User: The target is tRNA-(Ms[2]io[6]A)-hydroxylase from Myxococcia.

Target sequence: MLPLRSKTDPRWIELATSRFDEVIVDHAHCEKKAAASAMALVTAYPDHDLLVKRLARLAHEELRHFRQVYDRISARGLKLSKDEGDPYVQSLIRLVRTTPAERRMDRLLVSALVEARSCERLELLSEALEDPELRSFYATLARAEAGHHTLFVDLAATYAPQERSGAPPRSAGRGGGGDRGRATARAADPLTSTPIGTHRAAAHPVVARSRGD

Starting minibinder sequence: DDDESNRAYVIIIRAILRLARDKKDGDSFSEEELLKRAKEALKSEGFSPSSIKKAMKRVRRVLKALQ

Folding the sequences together gives this model.
């Protein structure tokens, strides 16, 4: 977990005892966003087999947790409301680099850090809440989510940029020859709409070659 | 060079998260203690001082954003 927090932090005691309605709603948004973020990574990197398999399963688990949290929000007479966002997540996202292989790695590492902080918060709540049912619920969720950050950091390590820098050397025909004239051909899939215009063009990133051979 | 510092960066983040998980209840490590341990691990694995420095700079920006 993150090393910077004390389990006796007075702010967490106040959140658990007097502002819990805000906490449980924010928690539900975090579960929902975690699932959506996992599927966004699947969408961005569909040719990365281990990533797709692991993150689809993770997204399913996060949605199951969201439903459990939402059932309790509903039972308390609360509404999910609009998501107010999370400033520290936004600050982490601003650190993501733009080079394709570094962006992938950085997005996975940001996800690991977000999950680790989320899990620590669940543990703190399970220790601070007075209601025995809620303590048990949050303790169970914290245990279930304890490995999520490891999964993301392992994916980041698996797909980290390797010495296979750069695409294969440009073939003479490839570099000079968009098959299209001045206007870019509009591909049916916007994720692969470059001057080349194919889904498989996105397979040029280092990731497929970074598995040690 | 950039690839080595990127591998170091991933290793440092993994080490930070692993150390936080492995500590006993009630234990806490300062940010500097965690970073010191990560640097020692990278040195023992043969990473260059330049790659370690670049990776540490990025890690410190991340840790600041988490606060």
């Amino acid at each position: 977990m993150l090393p910077l927090r004390s389990k006796t932090d007075p702010r967490w005691i106040e959140l658990a005892t007097s502002r819990f309605d805000e906490v449980i709603v924010d928690h539900a948004h975090c579960e929902k966003k975690a699932a959506a973020s996992a599927m966004a990574l699947v969408t961005a990197y569909p040719d990365h087999d281990l990533l797709v398999k692991r993150l689809a399963r993770l997204a399913h688990e996060e949605l199951r947790h969201f439903r459990q949290v939402y059932d309790r929000i509903s039972a308390r007479g609360l509404k999910l409301s609009k998501d107010e966002g999370d400033p520290y997540v936004q600050s982490l996202i601003r650190l993501v680099r733009t080079t394709p292989a570094e962006r992938r790695m950085d997005r996975l590492l940001v996800s690991a850090l977000v999950e680790a902080r989320s899990c620590e918060r669940l543990e703190l709540l399970s220790e601070a809440l007075e209601d025995p049912e809620l303590r048990s619920f949050y303790a169970t969720l914290a245990r279930a989510e304890a490995g999520h950050h490891t999964l993301f950091v392992d994916l980041a390590a698996t797909y980290a940029p390797q010495e296979r820098s750069g695409a294969p050397p440009r073939s003479a025909g490839r570099g000079g020859g968009g098959d299209r004239g001045r206007a870019t051909a509009r591909a049916a899939d916007p994720l692969t709409s470059t001057p080349i215009g194919t889904h498989r063009a996105a397979a040029h990133p280092v990731v497929a070659r970074s598995r040690g051979d | 060079d950039d690839d080595e510092s990127n591998r170091a960066y991933v290793i440092i983040i993994r080490a930070i998260l692993r150390l936080a998980r492995d500590k006993k209840d009630g234990d806490s490590f300062s940010e500097e203690e965690l970073l010191k341990r990560a640097k020692e691990a990278l040195k023992s694995e043969g990473f260059s001082p330049s790659s370690i420095k670049k990776a540490m700079k990025r890690v410190r920006r991340v840790l600041k954003a988490l606060q």

Every structure and binding outcome here is computed, not measured.

The first trial changes the binder's arginine 7 to lysine, valine 62 to threonine and glutamine 67 to methionine. Arg7 grazes target Pro161 and Gln162, Val62 grazes target Leu92, Leu95 and Leu113, and Gln67 has no steady contact. Is the variant a weaker or stronger partner?

Reply: Much weaker, the prediction suggests. No reliable pose emerges. Threonine may be too polar beside those leucines, but no substitution is isolated.

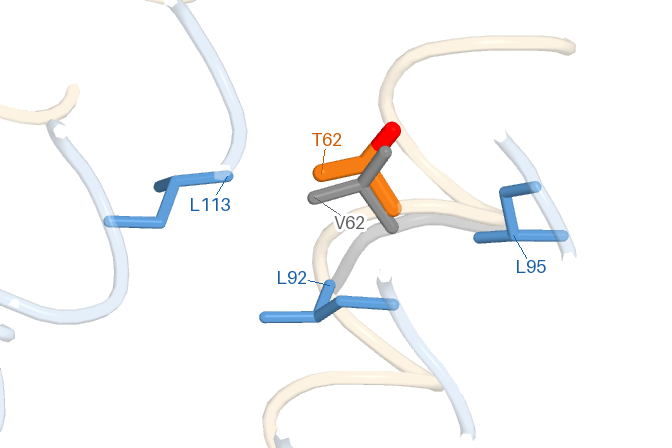
Valine 62 to threonine, overlaid on the parent pose near target Leu92, Leu95 and Leu113, with the old side chain gray, the new orange and target residues blue. In every panel, a dashed line is a polar contact in that particular model; only those that persist from model to model count as bonds in the text.

User: Do isoleucine 13 to threonine, aspartate 25 to glutamate and arginine 61 to phenylalanine sacrifice binding strength? Ile13 packs against target Leu109, Asp25 brushes target Lys7, and Arg61 rests on target Leu95.

Reply: Yes, predicted strength falls sharply. Thr13 still meets Leu109, Glu25 has no steady partner, and Phe61 only skims Leu95. The binder shifts and its Tyr9 leaves Leu109, so thinner hydrophobic packing may be responsible.

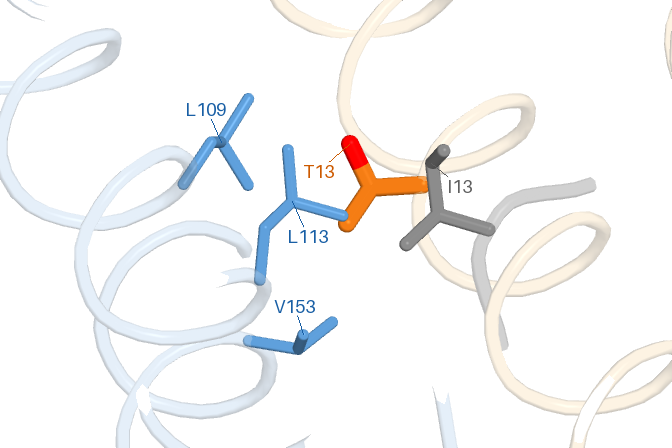
Isoleucine 13 to threonine, with target Leu109, Leu113 and Val153.

User: Do leucine 34 to phenylalanine, valine 62 to glutamine and leucine 66 to phenylalanine weaken or strengthen the association? Leu34 has no steady contact, Val62 grazes the target's leucines, and Leu66 packs against target Tyr88, Leu92 and Leu113.

Reply: They are predicted to weaken it greatly, leaving no dependable pose. Added bulk or polarity may disturb that hydrophobic patch, though Phe34 could instead upset the binder's fold.

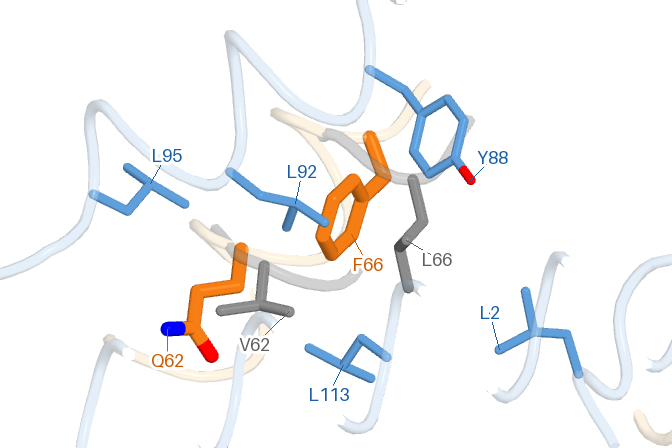
Leucine 66 to phenylalanine and valine 62 to glutamine, overlaid on the parent pose near target Tyr88, Leu92, Leu95 and Leu113.

User: Are asparagine 6 to serine, alanine 65 to methionine and leucine 66 to glutamine worth it? Asn6 hydrogen-bonds to target Arg97 and touches Met105, Ala65 sits against target Ser91 and Leu92, and Leu66 occupies that hydrophobic patch.

Reply: Probably not; binding is predicted to fall steeply, and the binder cannot be placed with confidence. Serine may be too short for the hydrogen bond, methionine too large, or glutamine too polar.

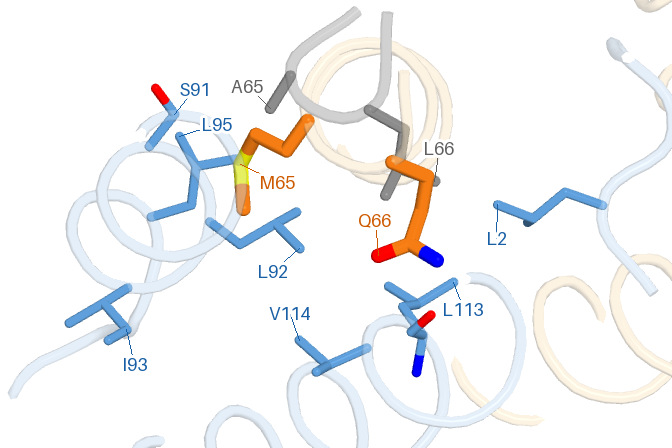
Leucine 66 to glutamine and alanine 65 to methionine, overlaid on the parent pose near target Ser91, Leu92 and Leu113.

User: Do tyrosine 9 to phenylalanine, arginine 21 to leucine and glutamine 67 to leucine make a weaker or stronger partner? Tyr9 lies against target Met105 and Leu109, Arg21 brushes target His149, and Gln67 has no lasting contact.

Reply: Far weaker, by prediction, with no trustworthy pose. Each substitution removes polar groups, but the old contacts do not explain the loss.

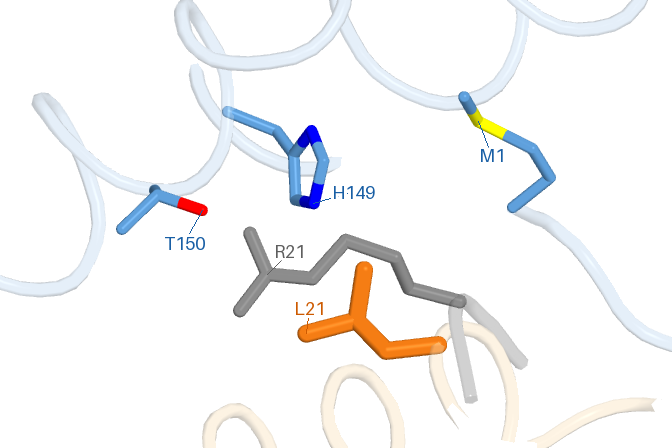
Arginine 21 to leucine, overlaid on the parent pose near target Met1, His149 and Thr150.

User: Does valine 62 to tyrosine alone sacrifice strength? This valine, in the binder's fourth helix, lightly touches target Leu92, Leu95 and Leu113.

Reply: Yes, a great deal of predicted strength is lost, along with any convincing pose. Threonine and glutamine here also appear in poorly faring variants, which suggests the position suits a compact, nonpolar side chain.

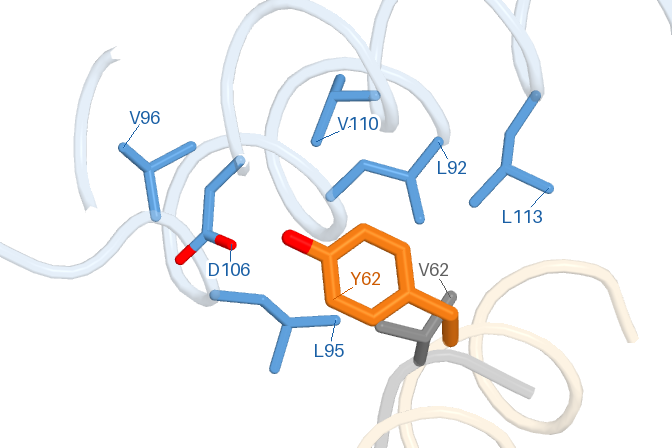
Valine 62 to tyrosine, with target Leu92, Leu95, Val96 and Leu113.

User: Does aspartate 3 to serine weaken or strengthen the association? Asp3, at the start of the first helix, rests against target Pro161.

Reply: It strengthens it in the prediction, and this becomes the parent sequence. Ser3 hydrogen-bonds to the backbone of target Pro161, Gln162 and Glu163 and packs against Gln162. The binder shifts, bringing its Val10 onto target Leu109. A small, neutral hydroxyl probably approaches this loop more easily than a carboxylate, which Glu163 could repel.

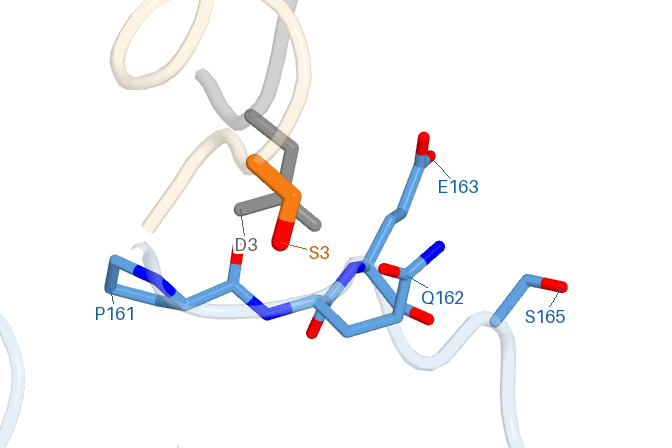
Aspartate 3 to serine, with target Pro161, Gln162 and Glu163.

User: Is isoleucine 13 to leucine worth it? Ile13 packs against target Leu109.

Reply: Probably not; a large drop in binding is predicted. Leu13 still touches Leu109, but the binder moves and its Ser3 stops packing against target Gln162. Since leucine is similarly hydrophobic, isoleucine's shape probably matters.

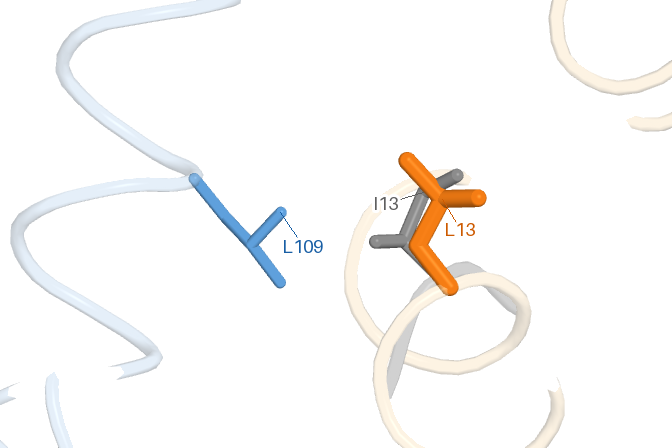
Isoleucine 13 to leucine beside target Leu109, with the old binder overlaid on the new pose.

User: Do isoleucine 16 to valine, serine 30 to threonine and glutamate 31 to lysine give a weaker or stronger partner? None of the old residues steadily touches the target.

Reply: Much weaker, the modelling indicates. Val16 packs against target Leu2, while Thr30 and Lys31 graze target Met1. The pose shifts and binder Val10 leaves target Leu109, so contacts with the target's N-terminus may be a poor trade for central packing.

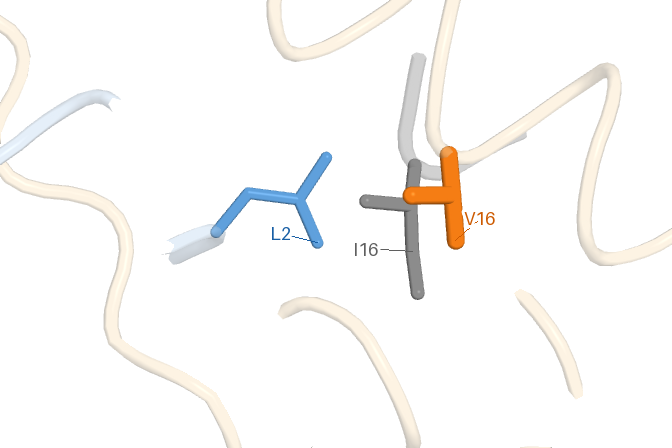
Isoleucine 16 to valine, with target Leu2.

User: Does isoleucine 16 to lysine sacrifice strength? Ile16, in the first helix, has no steady target partner.

Reply: Yes, the predicted loss is large, and no credible pose remains. With valine also appearing in a poor variant, isoleucine may be supporting the binder's own hydrophobic packing.

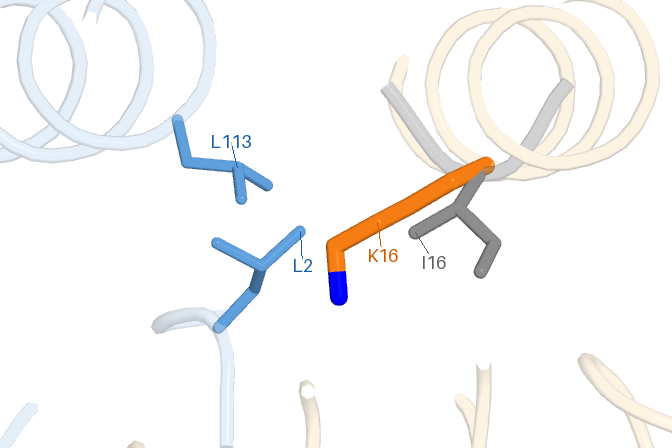
Isoleucine 16 to lysine, overlaid on the parent pose near target Leu2 and Leu113.

User: Do aspartate 25 to methionine, leucine 66 to methionine and glutamine 67 to arginine weaken or strengthen the association? Leu66 now packs against target Leu2, Tyr88 and Leu92; the others lack steady contacts.

Reply: They are predicted to strengthen it, and all carry forward into the parent sequence. In a shifted pose, Met66 packs against target Tyr88 and Leu113, and its backbone hydrogen-bonds to target Arg117. Arg67 skims target Met1 and Leu2, while Met25 finds no steady partner. Flexible, nonpolar methionine may suit position 66 better than phenylalanine or glutamine, but the credit cannot be assigned.

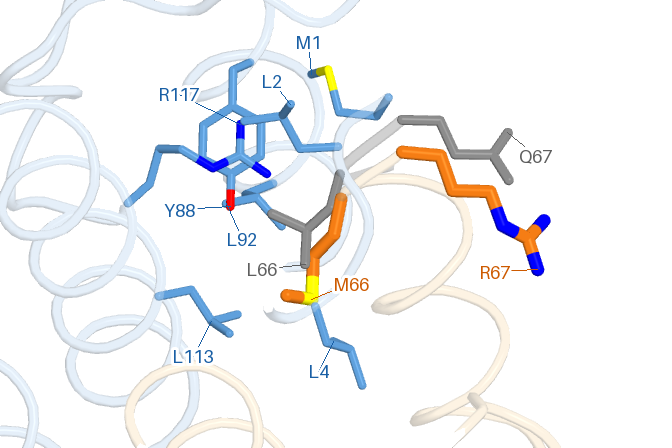
Leucine 66 to methionine and glutamine 67 to arginine, with target Met1, Leu2, Tyr88, Leu113 and Arg117.

User: Are aspartate 1 to methionine, arginine 21 to lysine and arginine 58 to lysine worth it? Asp1 lies against like-charged target Glu163. Arg21 now packs against target Cys119 and His149 and forms a salt bridge with Glu123. Arg58 hydrogen-bonds to target Leu95's backbone and rests against like-charged Arg97.

Reply: Probably not; predicted binding falls a long way. Binder Met1's backbone hydrogen-bonds to target Glu102, but Lys21 loses the salt bridge, only brushing target Ala146 and His149. Lys58 keeps its hydrogen bond but stops packing on Arg97. As the pose shifts, binder Glu31 leaves target Leu4 and Met66 loses its bond to target Arg117. These losses may add up.

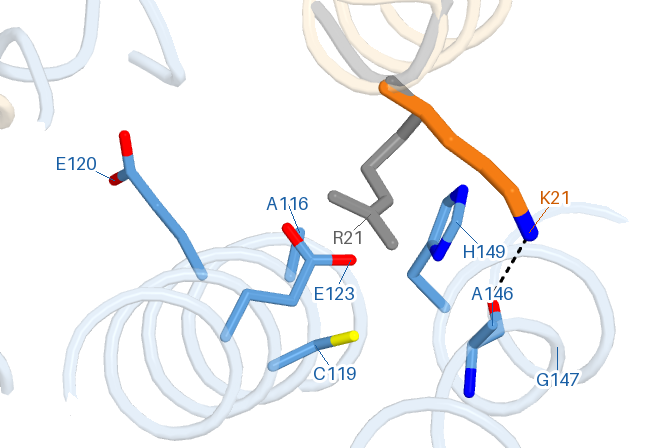
Arginine 21 to lysine, with target Cys119, Glu123, Ala146 and His149.

User: Do leucine 17 to alanine, arginine 21 to lysine and lysine 24 to leucine make a weaker or stronger partner? Leu17 packs against target Ala112, Leu113 and His149, Arg21 pairs with target Glu123, and Lys24 has no steady contact.

Reply: Apparently neither; predicted binding is about the same, so the parent sequence stays. Ala17 keeps only His149, Lys21 packs against target Ala116, Cys119, Ala146 and His149, and Leu24 has no steady partner. The binder shifts, losing the Glu31 contact and Met66 hydrogen bond, but its Ile13 reaches target Leu113 and its Lys23 meets target Glu120 and Glu123. That repacking may compensate.

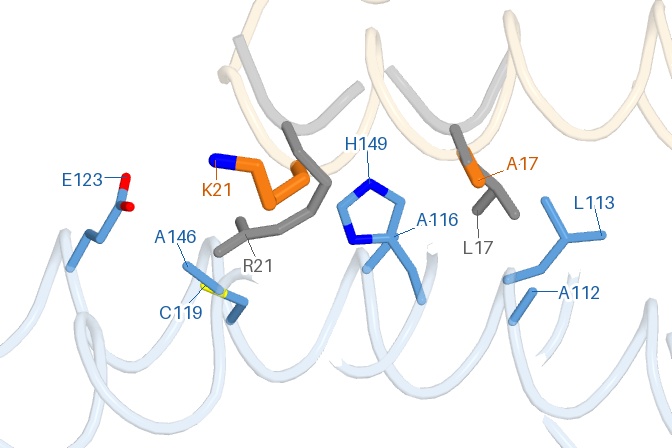
Arginine 21 to lysine and leucine 17 to alanine near target Ala112, Leu113, Glu123 and His149, with the old binder overlaid on the new pose.

User: Do leucine 17 to alanine, arginine 18 to glutamate and arginine 21 to lysine sacrifice strength? Leu17 and Arg21 have the contacts just described, and Arg18 has no steady one.

Reply: Yes, heavily, in the prediction, and no reliable pose is found. Relative to the previous trial, Glu18 is present and Leu24 absent, so either the charge reversal or the missing leucine could prevent compensation.

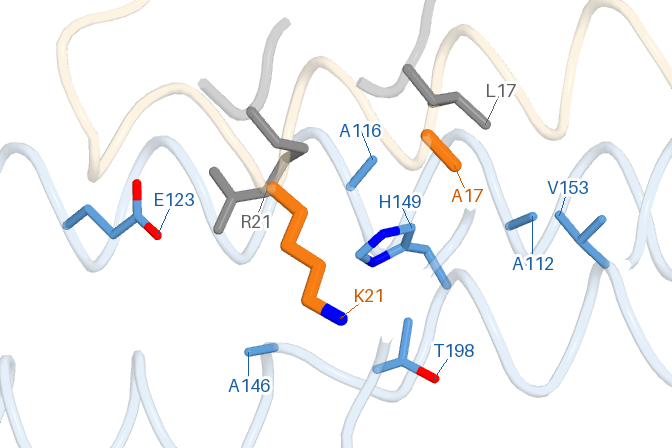
Arginine 21 to lysine and leucine 17 to alanine, with target Ala112, Glu123 and His149.

User: Do isoleucine 13 to tyrosine, arginine 21 to leucine and arginine 67 to tyrosine weaken or strengthen the association? Ile13 meets target Leu109, Arg21 pairs with target Glu123, and Arg67 grazes target Met1 and Leu2.

Reply: They are expected to weaken it severely. Tyr13 packs against target Leu109 and Leu113, and Leu21 against target Ala116 and His149. Tyr67 lies on target Pro3, Leu4 and Lys7, hydrogen-bonding to Leu4's backbone. However, the salt bridge goes, and the shifted binder loses Ser3's packing, Glu31's contact and Met66's hydrogen bond, which probably outweighs the gains.

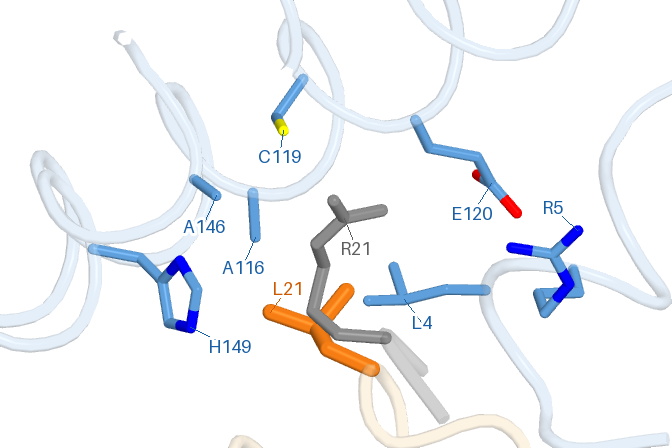
Arginine 21 to leucine, with target Ala116, Cys119 and His149.

User: Is arginine 58 to lysine worth it alone? Arg58 hydrogen-bonds to target Leu95's backbone and packs against target Arg97.

Reply: Probably not; binding is predicted to fall. Lys58 stays against Arg97 without the hydrogen bond, and the shifted binder again loses Glu31's contact and Met66's bond. Lysine keeps the charge repulsion, but in both trials containing it retains only part of arginine's contacts, so the broader guanidinium group probably fits better.

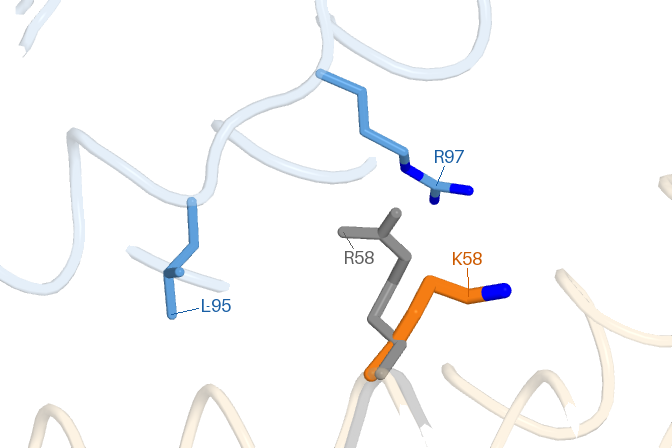
Arginine 58 to lysine, with target Leu95 and Arg97.

User: Does leucine 17 to alanine alone give a weaker or stronger partner? Leu17 sits against target Ala112, Leu113 and His149.

Reply: Far weaker, by prediction, with no dependable pose. Alanine probably leaves a hydrophobic gap, tolerated only in the repacked variant that also carries Lys21 and Leu24.

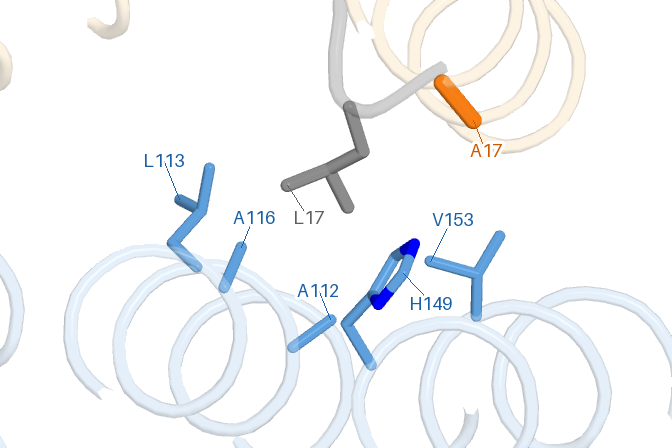
Leucine 17 to alanine, overlaid on the parent pose near target Ala112, Leu113 and His149.

User: Which design is best overall, and what does this target want?

Reply: The best combines aspartate 3 to serine, aspartate 25 to methionine, leucine 66 to methionine and glutamine 67 to arginine. It is predicted to bind far better than the start, with a confidently modelled interface.

Final sequence: DDSESNRAYVIIIRAILRLARDKKMGDSFSEEELLKRAKEALKSEGFSPSSIKKAMKRVRRVLKAMR

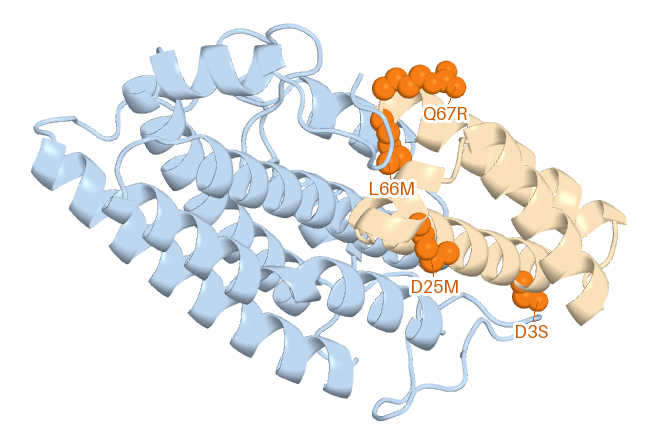
The final complex, with the target pale blue, the binder pale orange and side chains differing from the start as orange spheres.

The predictions favor a hydrophobic face on the binder's first helix: Tyr9, Val10, Ile13 and Leu17 against target Met105, Leu109, Ala112, Leu113 and His149. On the fourth helix, they favor compact Val62 at target Leu95 and, less certainly, Met66 at target Tyr88 and Leu113.

Around that face, they favor small, neutral Ser3 beside target Gln162, and Arg58 at target Leu95's backbone. The best model also has binder Asn6 hydrogen-bonding to target Arg97 and Glu102, and salt bridges from binder Arg14 and Arg21 to target Asp154 and Glu123, though no trial isolates these.

The predictions argue against reshaping binder Ile13, charging position 16, shrinking Leu17 alone, swapping Arg58 for lysine or placing a bulky ring at 62.